# Redesigning a Strand-Pairing Minibinder for Dynein Light Chain

Target, dynein light chain: MSDQKPVLKASDISPELRDDVYTMTAAALREFTLEREIAASLKHQLDTKYGNTWHVIVGKNFGSYVTHEKGHFIYFYVGPLAFLVFKTL

Starting binder, an 89-residue minibinder: SNNDADKIVTIFFEVIKGGKTVKVIVDKNTDDPKIVEKLAKGLKEIFEEFKAKPKMTPKELFEKMQKVADQVEKENPGIEINLVVAVTQ

Co-folded model of the target and the binder:
Amino acid sequence: MSDQKPVLKASDISPELRDDVYTMTAAALREFTLEREIAASLKHQLDTKYGNTWHVIVGKNFGSYVTHEKGHFIYFYVGPLAFLVFKTL
Amino acid sequence: SNNDADKIVTIFFEVIKGGKTVKVIVDKNTDDPKIVEKLAKGLKEIFEEFKAKPKMTPKELFEKMQKVADQVEKENPGIEINLVVAVTQ
């Protein structure tokens, strides 16, 4: 069996934090199938480890206009799902 | 079954303006070179305008680019375009 690997599209993030986001994303995808539950799981994991406040959007078709803290932004795909992950204050 | 989204193609723009980094990420569920080239050309023209005009805001950038994306979707039923604008705090 092969899990789909993340495909990075855009980032402003340290390699260490990126790798954590990828690990946490894989854990969320193993547990949940609903996009909102995957997003909530990833947000909770990030808030717990790195402090508030993380924002996570998971979906196949969305637009967004956001601001983010420098060094805390990543946008990537796992299969057909886009993950927009960023931190504010 | 959902649309086959395996053919996600991404267009990326980035600039520092007014001390803030502005990123634009545009995904689409097609790799048709005619559609991709037309979209990329239209979006690049708007992005060059944004870089050249000190008073043009990221909100105006987003709105103008969204109109181009909307027109491409109207002309090509079944194509979905995601537009993300992200600005550092």
């Amino acid at each position: 069996m092969s899990d789909q690997k993340p495909v990075l599209k855009a980032s402003d993030i340290s390699p260490e934090l990126r790798d954590d986001v990828y690990t946490m994303t894989a854990a969320a995808l193993r547990e949940f199938t609903l996009e909102r539950e995957i997003a909530a799981s990833l947000k909770h994991q990030l808030d717990t480890k790195y402090g508030n406040t993380w924002h996570v959007i998971v979906g196949k078709n969305f637009g967004s206009y956001v601001t983010h803290e420098k060094g805390h932004f990543i946008y990537f795909y796992v299969g057909p799902l886009a993950f927009l992950v960023f931190k504010t204050l | 079954s959902n649309n086959d989204a395996d053919k996600i193609v991404t267009i990326f723009f980035e600039v520092i303006k007014g001390g803030k980094t502005v990123k634009v990420i545009v995904d689409k569920n097609t790799d048709d070179p005619k559609i991709v080239e037309k979209l990329a050309k239209g979006l690049k023209e708007i992005f060059e305008e944004f870089k050249a005009k000190p008073k043009m805001t990221p909100k105006e950038l987003f709105e103008k680019m969204q109109k181009v994306a909307d027109q491409v979707e109207k002309e090509n039923p079944g194509i979905e375009i995601n537009l993300v604008v992200a600005v550092t705090q």

Dynein light chain is a small, conserved protein that docks short segments of its partners along the edge of a β-sheet. The starting binder used that kind of docking. Its third strand, residues 80 to 88, ran beside the target strand containing Gly63 to His68, and the two were joined by backbone hydrogen bonds. The binder's second strand faced the target's Phe73, Tyr75 and Tyr77, its second helix rested against the target's Tyr65, and its first strand sat near the target's Lys9 and Ala10.

Every structure and every outcome below was computed; none of these binders was made or tested, so all statements about binding are predictions. Each mutant is compared with the parent, meaning the best design up to that point.

## Phe12→Val + Ile25→Phe + Asn82→Leu

In the parent, the binder's Phe12 on strand 1 touched the target's Ala10. Ile25 on strand 2 reached Ala10, Phe73 and Tyr75. Asn82 on strand 3 used its side chain to hydrogen-bond the target backbone at Lys60 and Phe62, and it also lay against Asn61 and Phe62.

As far as binding the target goes, this triple substitution was predicted to be detrimental, and the parent was kept. Val12 lost its contact, Phe25 kept only Ala10, and Leu82 still touched Asn61 and Phe62 but without the hydrogen bonds. A likely contributor is that leucine's side chain cannot hydrogen-bond, though the three changes were not separated.

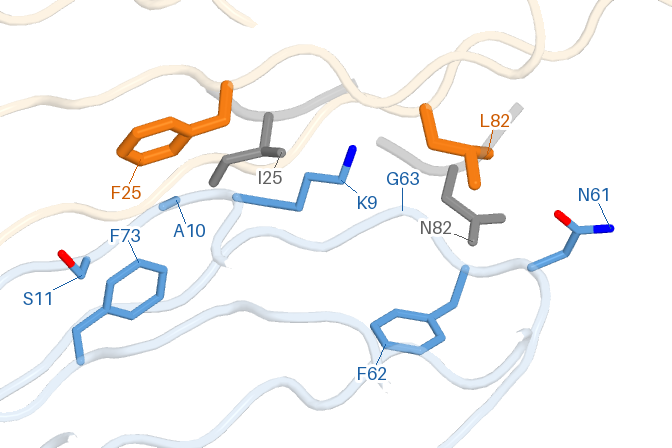
Asn82→Leu and Ile25→Phe near the target's Ala10, Asn61, Phe62 and Phe73, with the old side chains in gray, the new ones in orange and the target's residues in blue. Throughout, dashed lines are the polar contacts of just the one model drawn; the text counts only contacts that most of the models share.

## Asn2→His + Lys23→Leu + Phe62→Met

Asn2, in the binder's leading loop, had no steady contact with the target. Lys23 on strand 2 lay against the target's Phe73, and Phe62 on helix 2 lay against Tyr65.

Predicted binding went down by a wide margin, so the parent stayed. His2 still touched nothing, Met62 kept Tyr65, and Leu23 made only slight contact with Ala10 and Phe73. The binder's Phe12 also lost Ala10, while Asn82 gained a hydrogen bond to Tyr77. These shifts look too small to explain so large a drop.

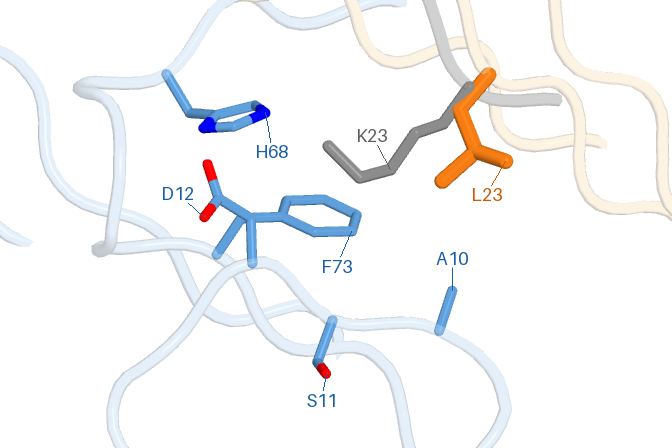
Lys23→Leu near the target's Ala10, His68 and Phe73.

## Ile8→Pro

Ile8 sits in the loop just before the binder's first strand, where its side chain met the target's Tyr77.

Computed binding of this mutant was about on par with that of the parent, which was retained. Pro8 left Tyr77 and only grazed Lys9. Elsewhere, the binder's Glu80 and Asn82 gained hydrogen bonds to Asn61, while Ile25, Lys59 and Val84 each lost a contact. Those gains may have offset the losses.

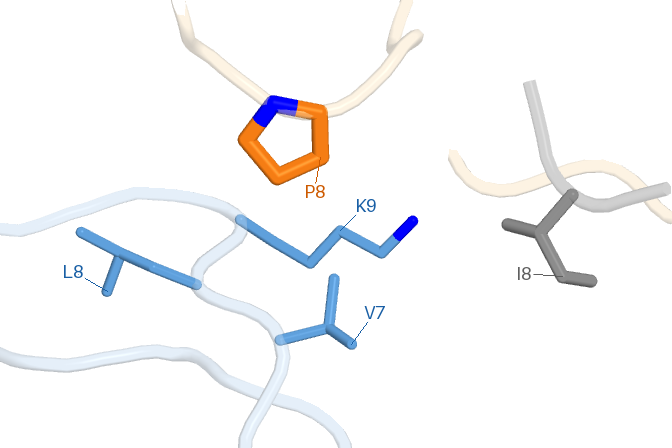
Ile8→Pro near the target's Val7, Leu8 and Lys9, with the old binder laid onto the new pose.

## Val84→Ile

Val84, in the middle of the binder's third strand, touched the target's Tyr75 and Leu84.

Carrying this substitution, the binder was predicted to form a stronger interaction with the target than the parent did. Ile84 was carried forward. The contacts do not show why: Ile84 kept Tyr75 but no longer held steady contact with the target's Leu84. Isoleucine's slightly larger greasy surface may suit this nonpolar patch, but that is only an inference.

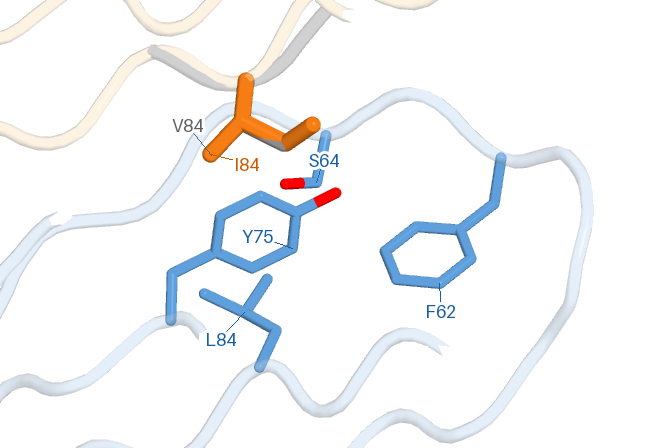
Val84→Ile near the target's Phe62, Tyr75 and Leu84.

## Phe12→Lys + Phe47→Trp + Glu80→Leu

Phe12 again began against the target's Ala10. Phe47, on the binder's first helix, had no steady target contact. Glu80, at the start of strand 3, touched Asn61 and hydrogen-bonded to it.

With these three substitutions, binding was predicted to improve, and all three were carried forward. Lys12's side chain now hydrogen-bonded the target backbone at Lys9. Leu80 kept its contact with Asn61 but not the hydrogen bond, and Trp47 still touched nothing. Nearby, Ile8 gained contact with Lys9 and a hydrogen bond to it through its own backbone, and Lys23 gained a hydrogen bond to His68. The new polar contacts around Lys9 may have helped, but the gain belongs to the set.

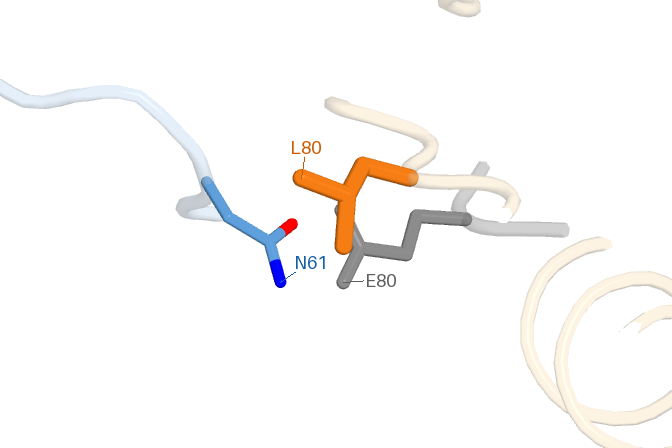
Glu80→Leu near the target's Asn61.

## Lys12→Thr + Ile25→Phe + Val85→Ala

Lys12 now held the target backbone at Lys9, and Ile25 touched Ala10 and Tyr75. Val85 on strand 3 paired through its backbone with Ser64 and Val66, while its side chain met Tyr65.

With this trio, the binder likely ranked below the parent, which was kept. Ala85 preserved every listed contact. Phe25 exchanged Tyr75 for Phe73, and Thr12 touched nothing steadily. Threonine is shorter than lysine, so losing the reach to Lys9 may be part of the cost.

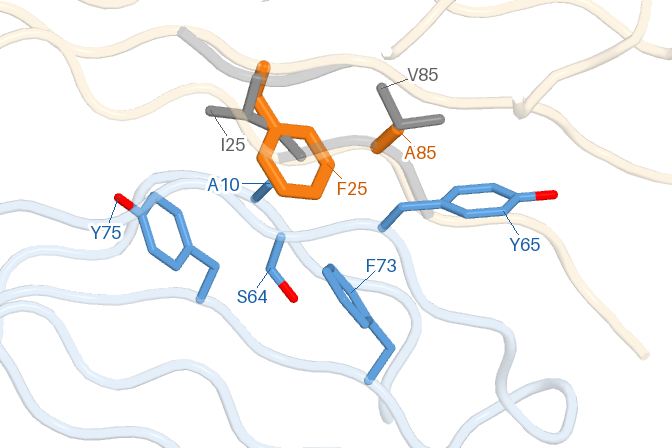
Val85→Ala and Ile25→Phe near the target's Ala10, Tyr65, Phe73 and Tyr75.

## Ile46→Val

Ile46 lies on the binder's first helix, with no steady contact with the target.

As far as binding the target goes, this substitution was predicted to be roughly neutral, and the parent stayed. Val46 also touched nothing on the target. A small trim between two greasy side chains away from the interface would be expected to matter little.

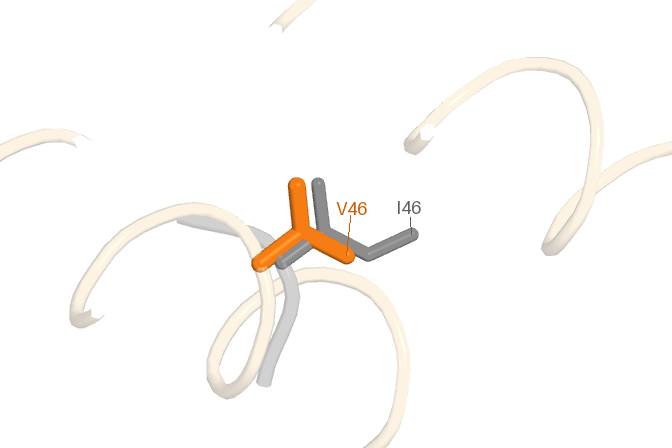
Ile46→Val, with no target residue close enough to be drawn.

## Ile25→Pro + Phe62→Ile + Leu80→Lys

In this parent, Ile25 met the target's Ala10 and Tyr75, Phe62 spread over Gly63, Ser64 and Tyr65, and Leu80 lay against Asn61.

Predicted binding went down sharply, and the parent was retained. Pro25 had no steady contact, Ile62 kept only Tyr65, and Lys80 made only a light touch on Asn61. Ala5 lost Val7 and Tyr77, and Ile8 lost its contact with Lys9, though Ile84 gained Gly63. Proline generally fits poorly within a β-strand, so Pro25 is a plausible contributor, though not an isolated one.

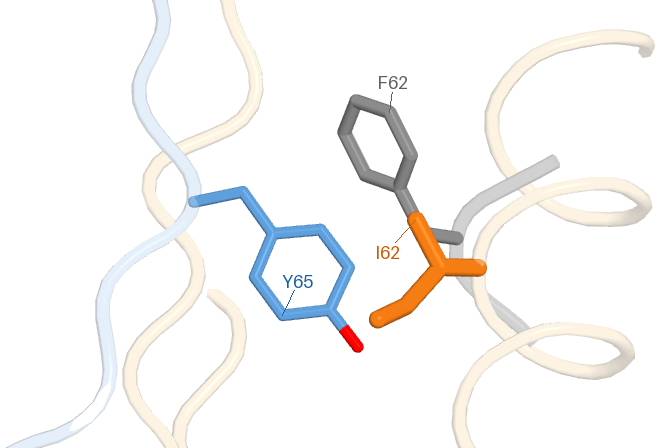
Phe62→Ile near the target's Tyr65, with the old binder laid onto the new pose.

## Ile8→Tyr + Phe62→Leu + Gln89→Tyr

Ile8 touched the target's Lys9 and Tyr77 and hydrogen-bonded Lys9 through its backbone. Phe62 covered Gly63, Ser64 and Tyr65. Gln89, the binder's last residue, lay against Thr67, His68 and Thr88, paired with His68 backbone to backbone, and used its side chain to bond the backbone of Glu69.

Computed binding was about on par with that of the parent, which remained in place. Tyr8 kept only the backbone bond, and Leu62 kept only Tyr65. Tyr89 kept its pairing with His68, added contacts with Glu69 and Leu89, and moved its side-chain bond to the backbone of Leu89. Tyrosine's large, partly polar side chain may have made up for losses elsewhere.

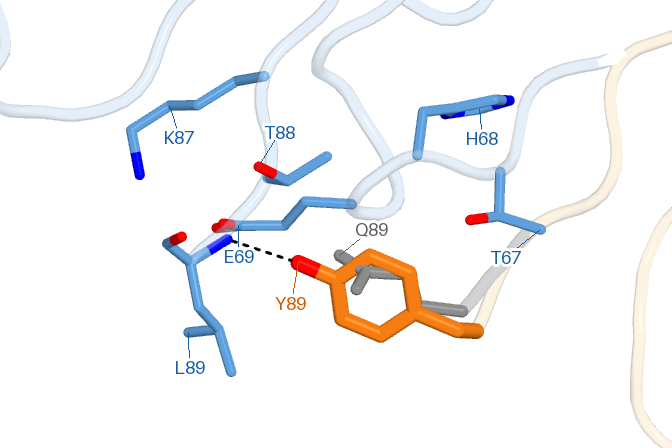
Gln89→Tyr near the target's Thr67, His68, Glu69, Thr88 and Leu89.

## Leu83→Met

Leu83, on the binder's third strand, paired with the target's Ser64 through its backbone. Its side chain made no listed contact with the target.

Carrying this substitution, the binder was predicted to form a weaker interaction with the target than the parent did, so Leu83 stayed. Met83 kept the backbone pairing, and the only listed loss was Phe62's contact with Ser64. That is thin evidence; a more flexible side chain may have disturbed the binder's own packing.

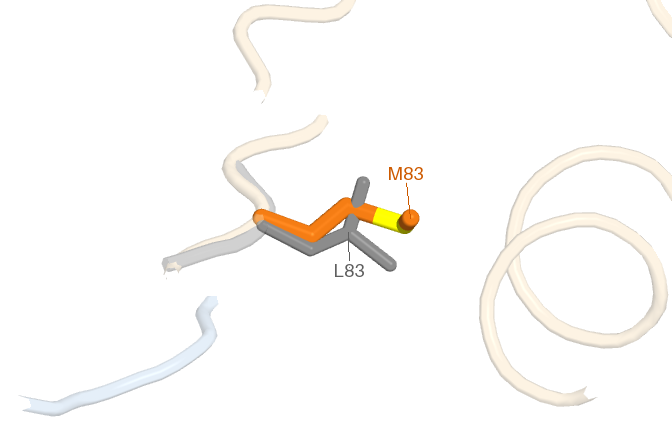
Leu83→Met, with no target residue close enough to be drawn.

## Glu73→Ala

Glu73, on the binder's second helix, made only a slight contact with the target's Asn61.

With this substitution, binding was predicted to hold roughly steady, and the parent was kept. Ala73 touched nothing. Asn82 gave up its contact with Asn61 but gained a side-chain hydrogen bond to that residue's backbone, and Leu83 gained a backbone pairing with Phe62. Since Glu73 contributed so little contact, its removal would be expected to cost little.

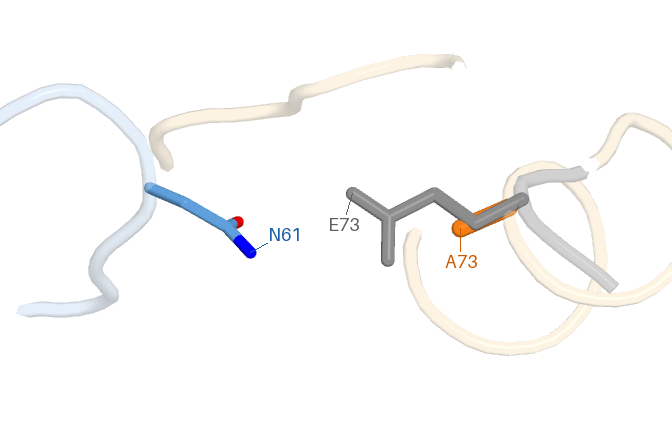
Glu73→Ala near the target's Asn61.

## Thr21→Pro

Thr21 is on the binder's second strand, with no steady contact with the target.

With this substitution, the binder likely ranked alongside the parent, which was retained. Pro21 also made no contact, while Thr88 gained both contact with the target's His68 and a hydrogen bond to it. That gain brought no clear predicted benefit, and the contacts do not say why.

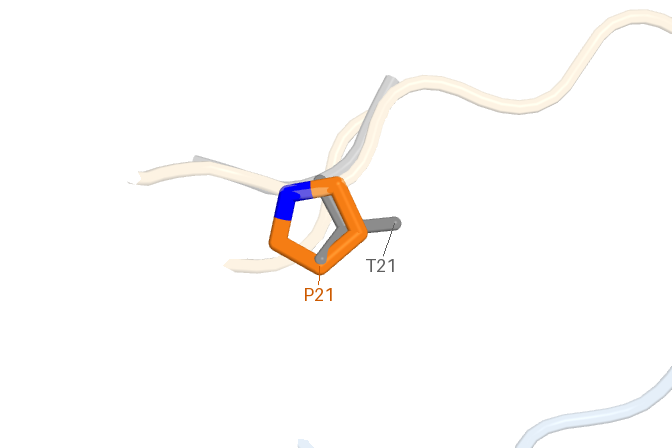
Thr21→Pro, with no target residue close enough to be drawn.

## Ala5→Ser + Ile84→Val + Ala86→Val

Ala5, in the leading loop, touched the target's Val7 and Tyr77, and its backbone hydrogen-bonded Lys9 and the backbone of Gly79. Ile84 touched Phe62, Tyr75 and the target's Leu84. Ala86 on strand 3 met Phe73.

As far as binding the target goes, the trio was predicted to be about neutral, and the parent stayed. Ser5 lost all its steady contacts, Val84 kept only Tyr75, and Val86 added Val66. Ile8 lost its bond to Lys9, and Lys23 lost both His68 and Phe73. In return, Thr10 bonded Lys9, Val87 touched Thr67, and Thr88 bonded His68. These gains may have balanced the losses.

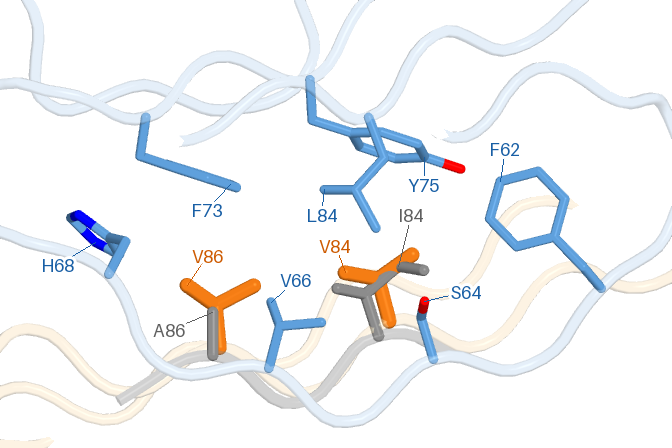
Ile84→Val and Ala86→Val near the target's Phe62, Val66, Phe73, Tyr75 and Leu84.

## Phe62→Leu + Asn82→Tyr + Gln89→Leu

Phe62 and Gln89 began with the contacts described earlier. Asn82 hydrogen-bonded Tyr77 as well as the target backbone at Lys60 and Phe62, and it lay against Asn61 and Phe62.

Predicted binding went down by a large margin, and the parent was kept. Leu62 held only Tyr65. Tyr82 still touched Asn61 and Phe62 but made none of the hydrogen bonds. Leu89 kept its backbone pairing with His68 and lost its side-chain bond to Glu69. Ala5 and Ile8 also lost contacts near Val7, Lys9 and Tyr77. The missing polar contacts at 82 and 89 may account for part of the drop.

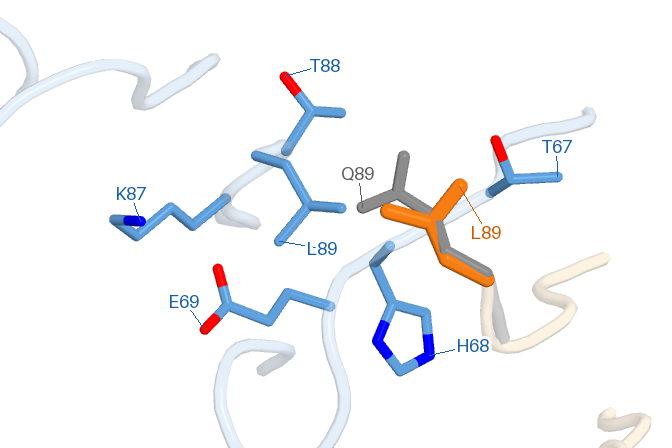
Gln89→Leu near the target's Thr67, His68, Glu69, Thr88 and Leu89.

## Asp27→Phe + Phe62→Tyr + Gln89→Leu

Asp27, on the binder's second strand, touched the target's Tyr75 and Tyr77 and hydrogen-bonded both. Phe62 and Gln89 were as before.

Computed binding was far worse than the parent's, so none of the three was adopted. Phe27 kept only a contact with Tyr77, Tyr62 kept only Tyr65, and Leu89 kept its neighbors and backbone pairing but not its side-chain bond. Phenylalanine cannot replace aspartate's hydrogen bonds to the two tyrosines, which may be a major part of the loss.

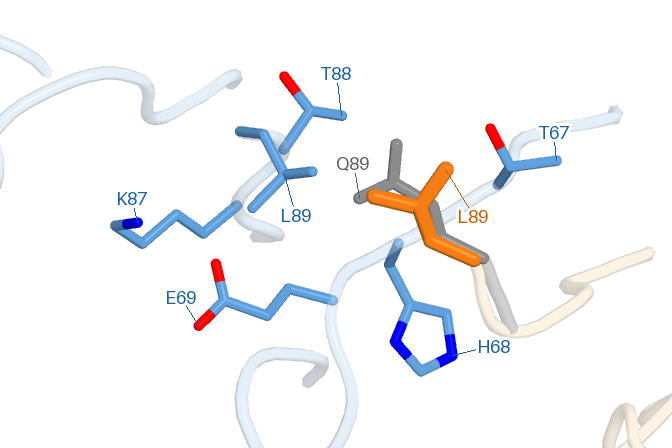
Gln89→Leu near the target's Thr67, His68, Glu69 and Thr88, in the mutant that also carried Asp27→Phe.

## Ala5→Glu + Asp27→Glu + Thr88→Val

Ala5 had its contacts with Val7 and Tyr77 and its backbone bonds to Lys9 and Gly79. Asp27 bonded both target tyrosines, and Thr88, near the end of strand 3, touched Lys70.

Carrying these substitutions, the binder was predicted to interact more weakly with the target than the parent did, and the parent stayed. Glu27 kept all of Asp27's contacts, and Val88 added His68. Glu5, however, only brushed Gly79 and Pro80, while Ile8 lost Lys9 and Lys23 lost its bond to His68. A larger, charged side chain may suit the snug spot at position 5 poorly, though the trio was not taken apart.

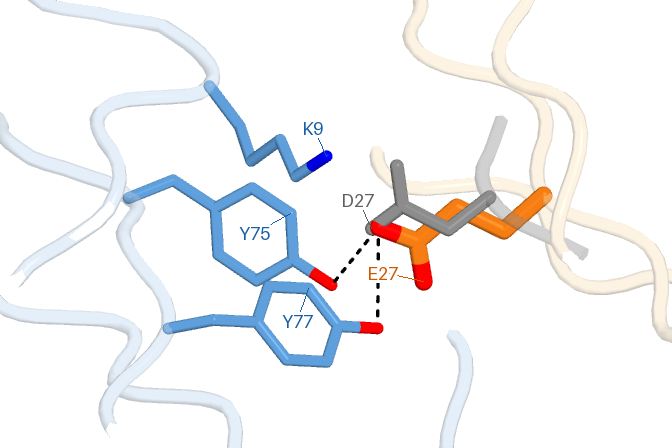
Asp27→Glu near the target's Lys9, Tyr75 and Tyr77.

## The final design

The best design by prediction was the starting binder with Val84→Ile, Phe12→Lys, Phe47→Trp and Glu80→Leu.

Final binder: SNNDADKIVTIKFEVIKGGKTVKVIVDKNTDDPKIVEKLAKGLKEIWEEFKAKPKMTPKELFEKMQKVADQVEKENPGILINLIVAVTQ

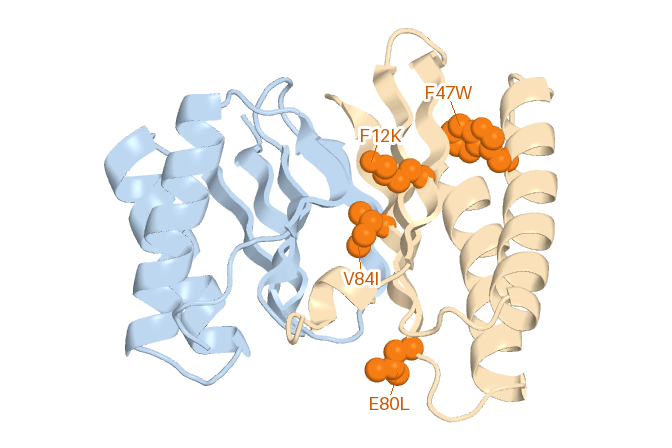
The whole final complex, with the target in pale blue, the binder in pale orange and the side chains that differ from the start shown as orange spheres.

## What this target wants from a binder

The predictions favor a strand that pairs with the target's Ser64 to His68, supported by a few well-placed side chains. Binder residues 83, 85, 87 and 89 supply the backbone pairing. Position 83 favors leucine, since methionine alone was predicted to weaken binding.

Polar groups appear to matter at the edges of that strand. Asn82 reaches the target backbone at Lys60 and Phe62; both leucine and tyrosine there appeared in losing sets. Asp27 serves Tyr75 and Tyr77. Phenylalanine loses those bonds, and even glutamate, which kept them, came in a weaker set. At position 89, glutamine is favored and tyrosine seems tolerable, while leucine appeared only in sharply weaker sets.

Greasy side chains fit elsewhere. Isoleucine at 84 brought a gain on its own, although valine was tolerated in a later set. Isoleucine is the safer choice at 25, where phenylalanine and proline appeared only in losing sets. Phenylalanine at 62 covers Gly63 to Tyr65; leucine there had mixed results, and methionine, isoleucine and tyrosine came only in much weaker sets.

Near Lys9, lysine at 12 is favored over threonine, and a small residue at 5 looks safer than glutamate. Leucine at 80 came with a gain and lysine with a steep loss, both in combination. The main things to avoid are greasy replacements for Asn82 and Asp27 and proline at position 25. Single substitutions would be needed to settle the cases that were tried only in groups.